# Reshaping an antibody interface on a rhodanese domain

The antibody Fv studied here covered a patch of helices and loops on the rhodanese domain of tRNA 2-selenouridine synthase from Shewanella baltica. The surface mixed aromatic side chains with glutamines, glycines and positively charged residues.

Target sequence: FLNQHPIMDVRAPIEFTRGAFPNSTNLPLMLDSEREKVGTCYKQSGQQAAIALGHSLVNGPIKQQRIEAWTSYVKANPNAYLYCFRGGLRSQLTQQWLKEAGVEVPYIQGGYKAMRQYLIGVIE

Starting Fv: VH: QVQLVESGGGSVQPGRSLRLSCEASGFTFSDYEMHWVRQPPGKGLEWVSSIAKDPSSTAYADSVKGRFTISRDNARNSLYLQMNSLRLEDTAFYYCAKAVLDLEDFTFYFDYWGQGTLVTVSS VL: QSVLTQPPSASGTPGQRVTISCSGSSSNIGTNPVYWYQQLPGTAPKLLIYRDDERPSGVPDRFSGSRSGTSASLAISGLRSEDEADYYCAAQELGPTVIMVFGTGTKVTVL

Co-folded model of the target and the binder:
Amino acid sequence: FLNQHPIMDVRAPIEFTRGAFPNSTNLPLMLDSEREKVGTCYKQSGQQAAIALGHSLVNGPIKQQRIEAWTSYVKANPNAYLYCFRGGLRSQLTQQWLKEAGVEVPYIQGGYKAMRQYLIGVIE
Amino acid sequence: QVQLVESGGGSVQPGRSLRLSCEASGFTFSDYEMHWVRQPPGKGLEWVSSIAKDPSSTAYADSVKGRFTISRDNARNSLYLQMNSLRLEDTAFYYCAKAVLDLEDFTFYFDYWGQGTLVTVSS
Amino acid sequence: QSVLTQPPSASGTPGQRVTISCSGSSSNIGTNPVYWYQQLPGTAPKLLIYRDDERPSGVPDRFSGSRSGTSASLAISGLRSEDEADYYCAAQELGPTVIMVFGTGTKVTVL
Repeated sequence: FLNQHPIMDVRAPIEFTRGAFPNSTNLPLMLDSEREKVGTCYKQSGQQAAIALGHSLVNGPIKQQRIEAWTSYVKANPNAYLYCFRGGLRSQLTQQWLKEAGVEVPYIQGGYKAMRQYLIGVIE
Repeated sequence: QVQLVESGGGSVQPGRSLRLSCEASGFTFSDYEMHWVRQPPGKGLEWVSSIAKDPSSTAYADSVKGRFTISRDNARNSLYLQMNSLRLEDTAFYYCAKAVLDLEDFTFYFDYWGQGTLVTVSS
Repeated sequence: QSVLTQPPSASGTPGQRVTISCSGSSSNIGTNPVYWYQQLPGTAPKLLIYRDDERPSGVPDRFSGSRSGTSASLAISGLRSEDEADYYCAAQELGPTVIMVFGTGTKVTVL
């Protein structure tokens, strides 16, 4: 059934390149450079500061470009799902921004991690 | 070996102040986010406060905001909790804890805890 | 401060399987990984499970964790007398301050 649903992978491009579901398209919330800056901020100043930096990096026209990429994909693929690594904050934020733009998209609970673990168990 | 040793607990009356210390060894203290967690006797755990590598980045539970101040001295490998305007409900064992940051989804957990120091607030 | 709900106690005989539930909400377990801490009598908490289901080095594989929806579970298979302790789940809480919230705790008794 994963091959029957179009899937948005909202992880950073480097994560997508390392492994992704079949039939998925990488439409990242954060680019690699943005993710690196946020990670450095998290190491230095904690999660609250890292979230604030993430919002400052993905804001205004940049945020609108990301939302437009997602909404365009969903218009072309009305049964789409989205995922990130664990179905956590990135998936929920993406879903929230889409909802604010008038689009509802479900996310895969457990994300790439849970689905990869399931697939490894099937192959064994 | 990672060690965290708390001190400065004791018995005080409501409205008074105490300062807790936590001496760290066995790791590069300045590289890690540090936390205080408390446990009333016979009860469960409650998060109190955190301080990042950048000492100006701090956070507090609502129950202690404005009364408690977390700080660190990286030269002395020490974490502190200044507790002002103490209340009966602040009675607890106070633990310092070393955080491990998970950069995949920007979460954290505590891999090492100290043994705790008891603060008793009673009239 | 939010709290995660656990049963106050659980018990079993040596060799049995004991499970401990942990119930939260979309703002904690629903969004963030669950951690489990073991607290032996008179000692500080010790990390038992992290990232829902992973064990640190030195934790036996008879301890296992899972997370689904807004709930998590810890299982202790092959129960041993040294497993008698208090067990706390934990997760980060989303809100104005991002904090760690703990479960109410479960005392495991080995009969």

All structures and binding outcomes came from predictions of the interface, and none was measured. Antibody residues carry H: or L: for the heavy or light chain, target residues have no prefix, and numbering runs sequentially along each chain. Each mutant was built on, and compared with, the incumbent, the best design up to that point.

## The heavy-chain loops and CDR-L2

The first mutant combined H:K53H, H:D105E, H:T107I and L:E54Q, and it ranked worse than the starting Fv. Originally H:K53 lay against Q44, the H:T107 backbone hydrogen-bonded to Y42, and H:D105 and L:E54 formed salt bridges with R86 and K113, respectively. The mutant could not be placed reliably on the target, so the fate of those contacts was unknown.

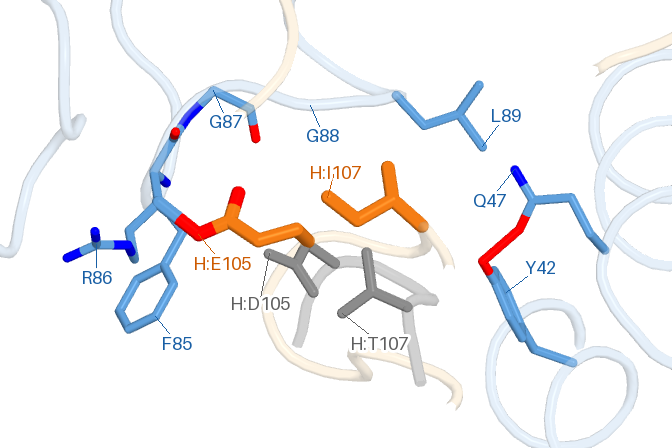
H:D105E and H:T107I near Y42, Q47 and the F85–L89 stretch, with old side chains gray, new ones orange and target residues blue. These views use one predicted model apiece and draw its polar contacts as dashes; the description keeps to bonds found in a majority of the models.

H:D54M with L:R51Y was predicted to bind more tightly. In CDR-H2, methionine kept the aspartate's backbone hydrogen bond with Q44. In CDR-L2, L:R51 had pressed its positive charge against R86; tyrosine preserved the contact without the repulsion, a plausible source of the gain. The position's backbone bond to K113 disappeared, as did the salt bridge from L:D53 to K113. Both mutations entered the incumbent.

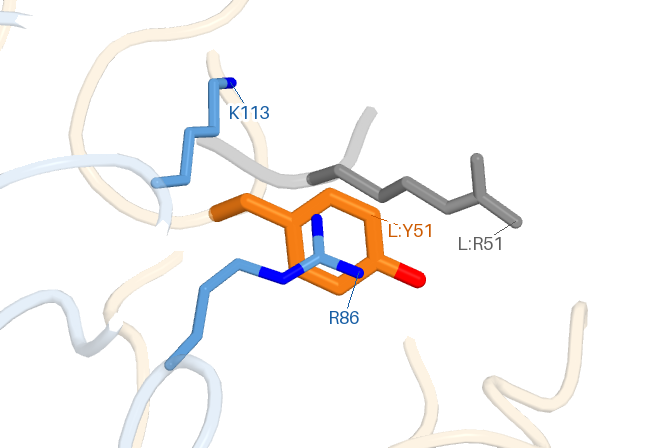
L:R51Y with R86 and K113.

Pairing H:L101T with H:F108R underperformed by a wide margin in silico. Within CDR-H3, H:L101 had rested against Y42 and K43, while H:F108 grazed Y42 and Q47. No dependable binding mode emerged. Introducing a positive charge near this helix, which already carried K43, may have been costly.

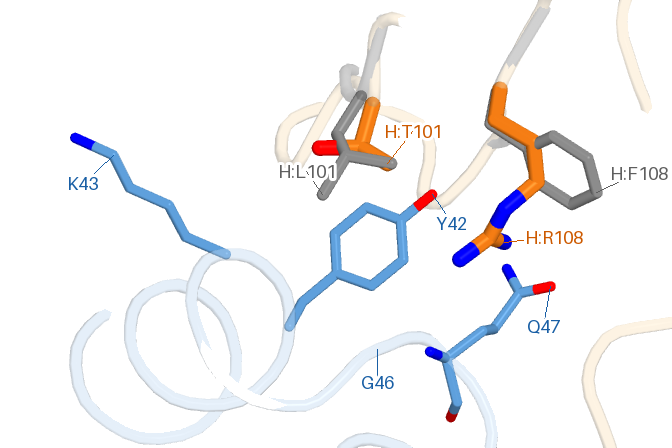
H:L101T and H:F108R, overlaid on the incumbent's pose, with Y42, K43, G46 and Q47.

H:E33T and L:D53I together were predicted to weaken binding. H:E33, in CDR-H1, had only brushed G46, and neither its replacement nor either residue at L:53 touched the target consistently. Farther away, CDR-L1 lost backbone hydrogen bonds to G88, Q92 and Q109, while the heavy chain gained some packing. Any effect was probably indirect, since the mutated residues' own contacts explained little.

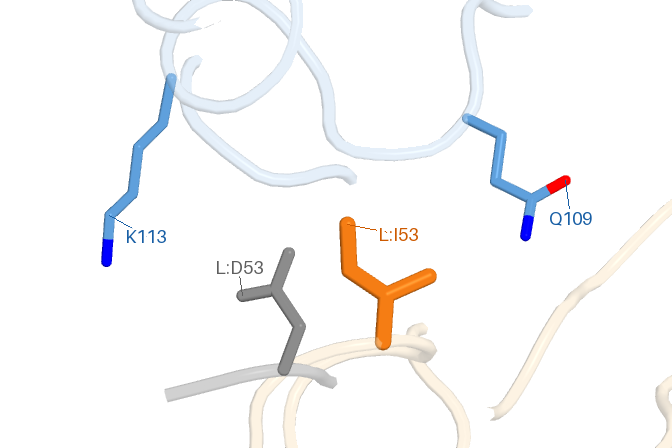
L:D53I with Q109 and K113.

## CDR-H3 between Y42 and R86

The mutant carrying H:K53E, H:D102Y, H:D105Y and L:L94R ranked far worse. Both aspartates had formed salt bridges with R86, which tyrosine could not replace. H:K53 had contacted Q44, and L:L94, in CDR-L3, had nestled against Q92 and L93. Stripping negative charge from around R86 was a likely liability, but the complex was too uncertain to single out a cause.

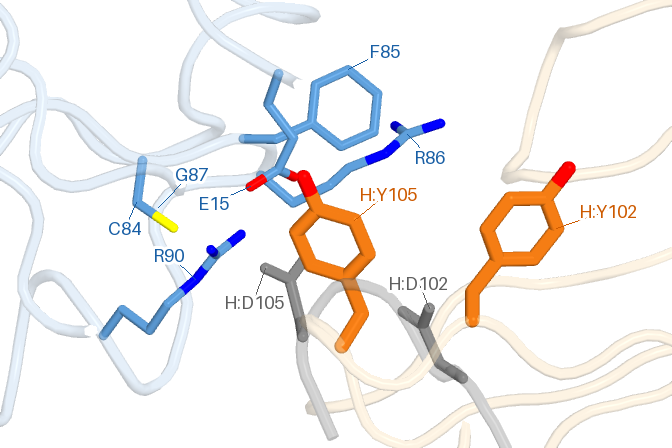
H:D102Y and H:D105Y near E15, F85, R86 and R90.

H:L103G, L:N32S and L:E93D were together predicted to strengthen binding greatly. Glycine gave up the leucine's contacts with Y42 and K43, but its backbone hydrogen-bonded to R35, and H:F106 gained a backbone bond with L89. Glycine's flexibility may have let CDR-H3 settle more closely. L:S32 lost the asparagine's hydrogen bond to Q92, although L:Q92 now bonded to that target residue. Neither acid at L:93 made a lasting contact. All three mutations were carried forward.

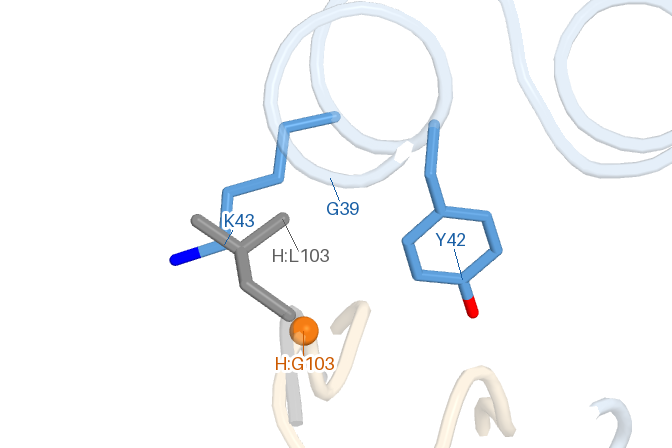
H:L103G with G39, Y42 and K43.

Next came H:F108L with L:P96N, which underperformed the new incumbent in silico. The phenylalanine had lain against Q47, whereas the smaller leucine merely skimmed Y42. Asparagine lost the proline's faint contact with Q48. Hydrogen bonds from H:G103 to R35 and from H:D105 to the R86 and L89 backbones also vanished, suggesting that the loop had shifted.

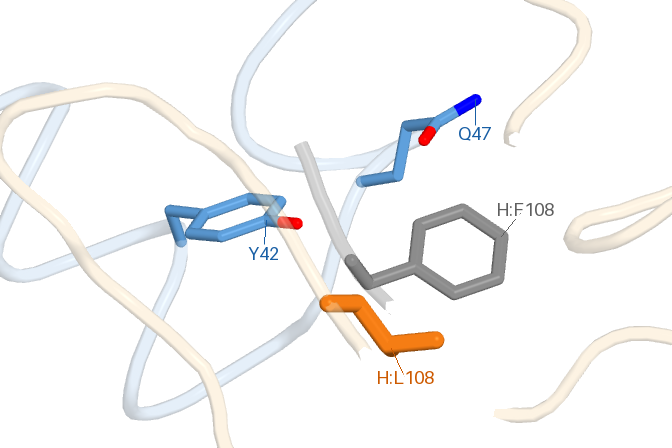
H:F108L with Y42 and Q47.

A mutant with H:F106S and L:Y51H was predicted to bind much more weakly. H:F106 had filled a pocket lined by M30, R35, V38, G39, Y42, L89 and R90. Serine reached only Y42 and L89, though its backbone still bonded to Q47. L:H51 stayed against R86, but L:E54 lost its salt bridge to that arginine. Emptying the largely nonpolar pocket was probably the main cost.

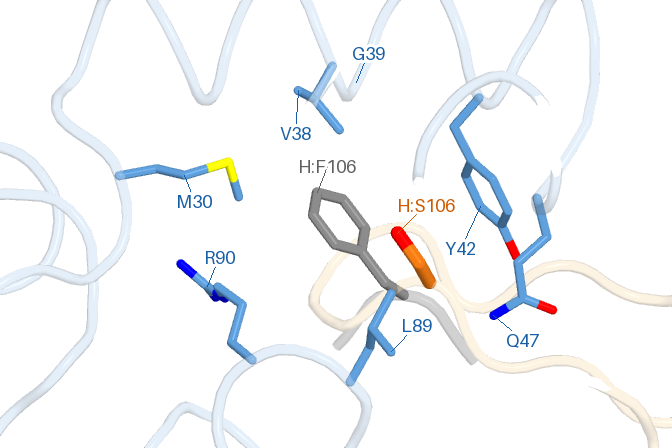
H:F106S among M30, V38, G39, Y42, Q47, L89 and R90.

## CDR-L1 and CDR-L2 along the R86 loop

Combining H:T107K, L:T31I and L:E54F gave a mutant that ranked far worse. Lysine kept the threonine's backbone bond to Y42. L:T31 had bonded through its backbone to G88 and S91 while fitting against Q92 and Q95; isoleucine made only glancing contacts, perhaps because it was too bulky for this polar site. Phenylalanine abolished the salt bridges of L:E54 with R86 and K113, although L:D52 picked up R86.

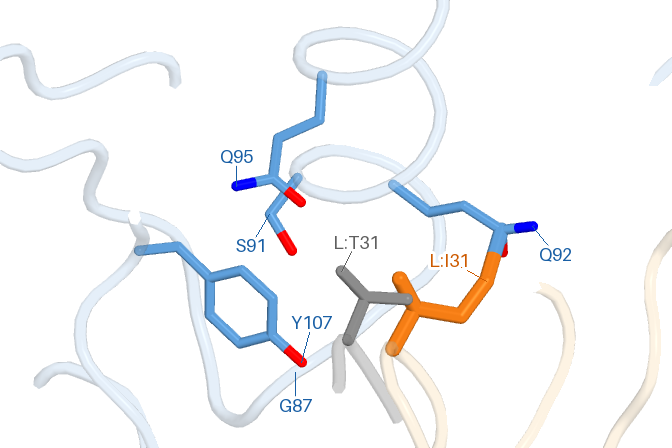
L:T31I with G87, S91, Q92, Q95 and Y107.

L:Y51A with L:P96N was predicted to weaken binding sharply. Alanine offered a backbone hydrogen bond to R86 in place of the tyrosine's packing, and L:N96 again sat clear of the target. The backbone bonds from H:G103 to R35 and H:F106 to L89 were lost too. A methyl group probably could not replace a ring lying against arginine, though L:P96N may have contributed.

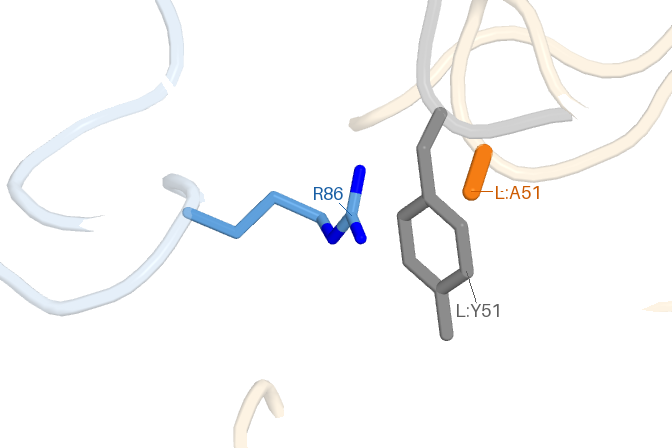
L:Y51A beside R86.

## Both ends of CDR-H3 and the R86 contacts

H:M54D, H:L101Q, H:T107P and H:F108Y together fell far behind the incumbent in silico. The original residues had contacted Q44 (H:M54), Y42 (H:L101 and H:T107) and Q47 (H:F108), and the mutant found no trustworthy placement. Proline lacks a backbone NH and restricts loop shape, so it may have disrupted the bond to Y42, but its effect was not isolated.

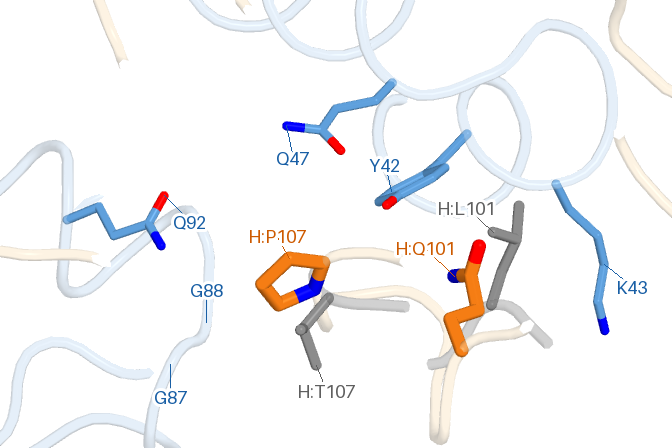
H:T107P and H:L101Q near Y42, K43, Q47 and G88.

With H:T107G and L:Y51R, the Fv was predicted to bind more weakly. Glycine retained the backbone bond to Y42. The restored arginine lay against R86 and bonded to it through the backbone, but again brought two positive charges together, a possible penalty. H:F106 also lost its backbone bond with L89, and L:E54 its salt bridge with K113.

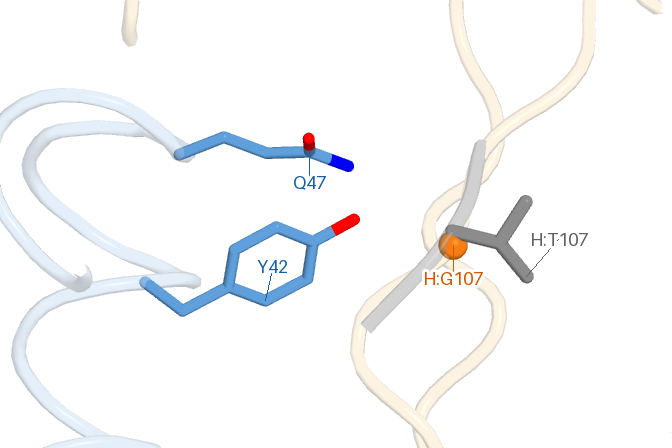
H:T107G with Y42 and Q47.

The H:D105P and L:Y51L mutant ranked much worse. Proline touched F85 and G88 and kept a backbone bond with L89, but forfeited the aspartate's salt bridge and hydrogen bond with R86. Leucine, like tyrosine, leaned on R86. Backbone bonds from H:G103, H:E104 and H:F106 disappeared as well, so lost charge and a distorted loop were both plausible causes.

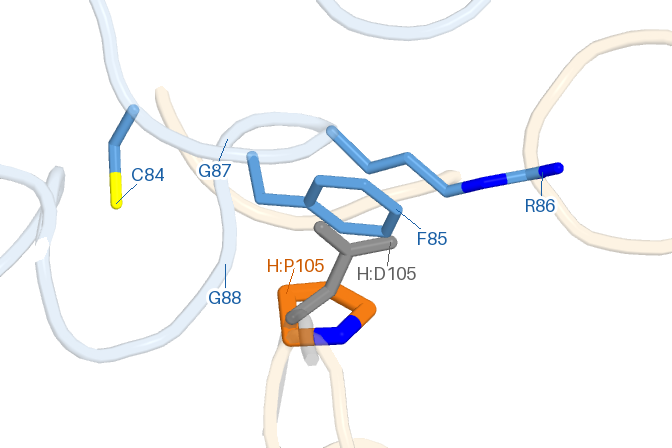
H:D105P along C84, F85, R86, G87 and G88.

H:L101N, H:D105E, L:P33V and L:D53Q together outperformed the incumbent in silico. Asparagine stayed against Y42. The longer glutamate kept the salt bridge and hydrogen bond with R86 and reached F85, while giving up the backbone bond with L89. L:V33 still touched R86 and gained a backbone bond with G87, perhaps through the NH that proline lacked. L:Q53 and L:E54 no longer paired with K113. All four mutations were kept, but none could be credited alone; H:D105E had also appeared in the first, lower-ranked mutant.

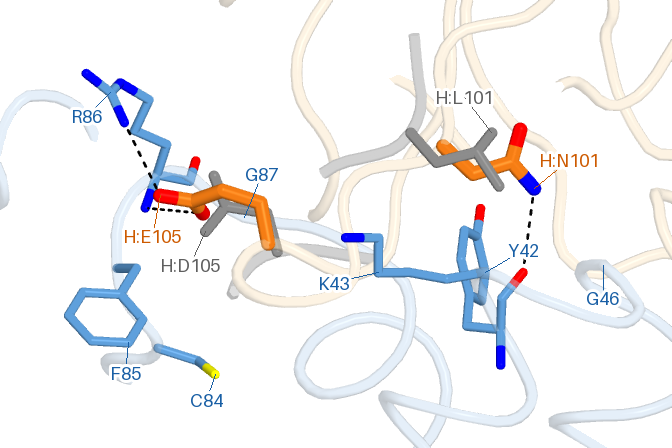
H:D105E and H:L101N near Y42, K43, F85 and R86.

## The whole interface

That last mutant was the best overall, with a confidently modelled interface, and it ranked far better than the starting Fv. It carried H:D54M, H:L101N, H:L103G, H:D105E, L:N32S, L:P33V, L:R51Y, L:D53Q and L:E93D.

Final Fv: VH: QVQLVESGGGSVQPGRSLRLSCEASGFTFSDYEMHWVRQPPGKGLEWVSSIAKMPSSTAYADSVKGRFTISRDNARNSLYLQMNSLRLEDTAFYYCAKAVNDGEEFTFYFDYWGQGTLVTVSS VL: QSVLTQPPSASGTPGQRVTISCSGSSSNIGTSVVYWYQQLPGTAPKLLIYYDQERPSGVPDRFSGSRSGTSASLAISGLRSEDEADYYCAAQDLGPTVIMVFGTGTKVTVL

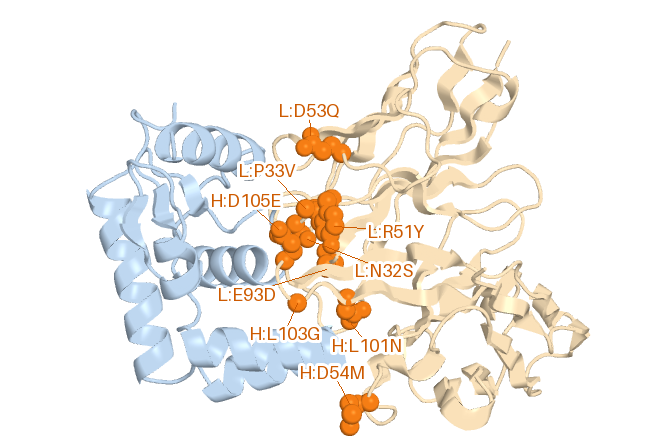
The final complex, with the target pale blue, the Fv pale orange and side chains that differ from the start as orange spheres.

Because mutations always came in groups, the preferences at individual positions were inferences. The predictions favored a large aromatic side chain at H:106, filling the pocket between Y42 and L89. Around R86 they favored acids, with aspartate or glutamate at H:105 and glutamate at L:54, plus a neutral tyrosine at L:51. H:E104 supplied a further salt bridge to R35, whereas pairing with K113 appeared dispensable.

Backbone hydrogen bonds carried much of the remaining interface. The best-ranked design had glycine at H:103 facing R35, threonine at H:107 facing Y42, threonine at L:31 beside G88 and S91, and valine at L:33 beside G87. Every mutant that replaced H:T107, H:F108 or L:Y51 ranked lower. The predictions argued against shrinking H:F106, putting positive charge at L:51, removing the acids around R86, or placing proline at H:105 or H:107.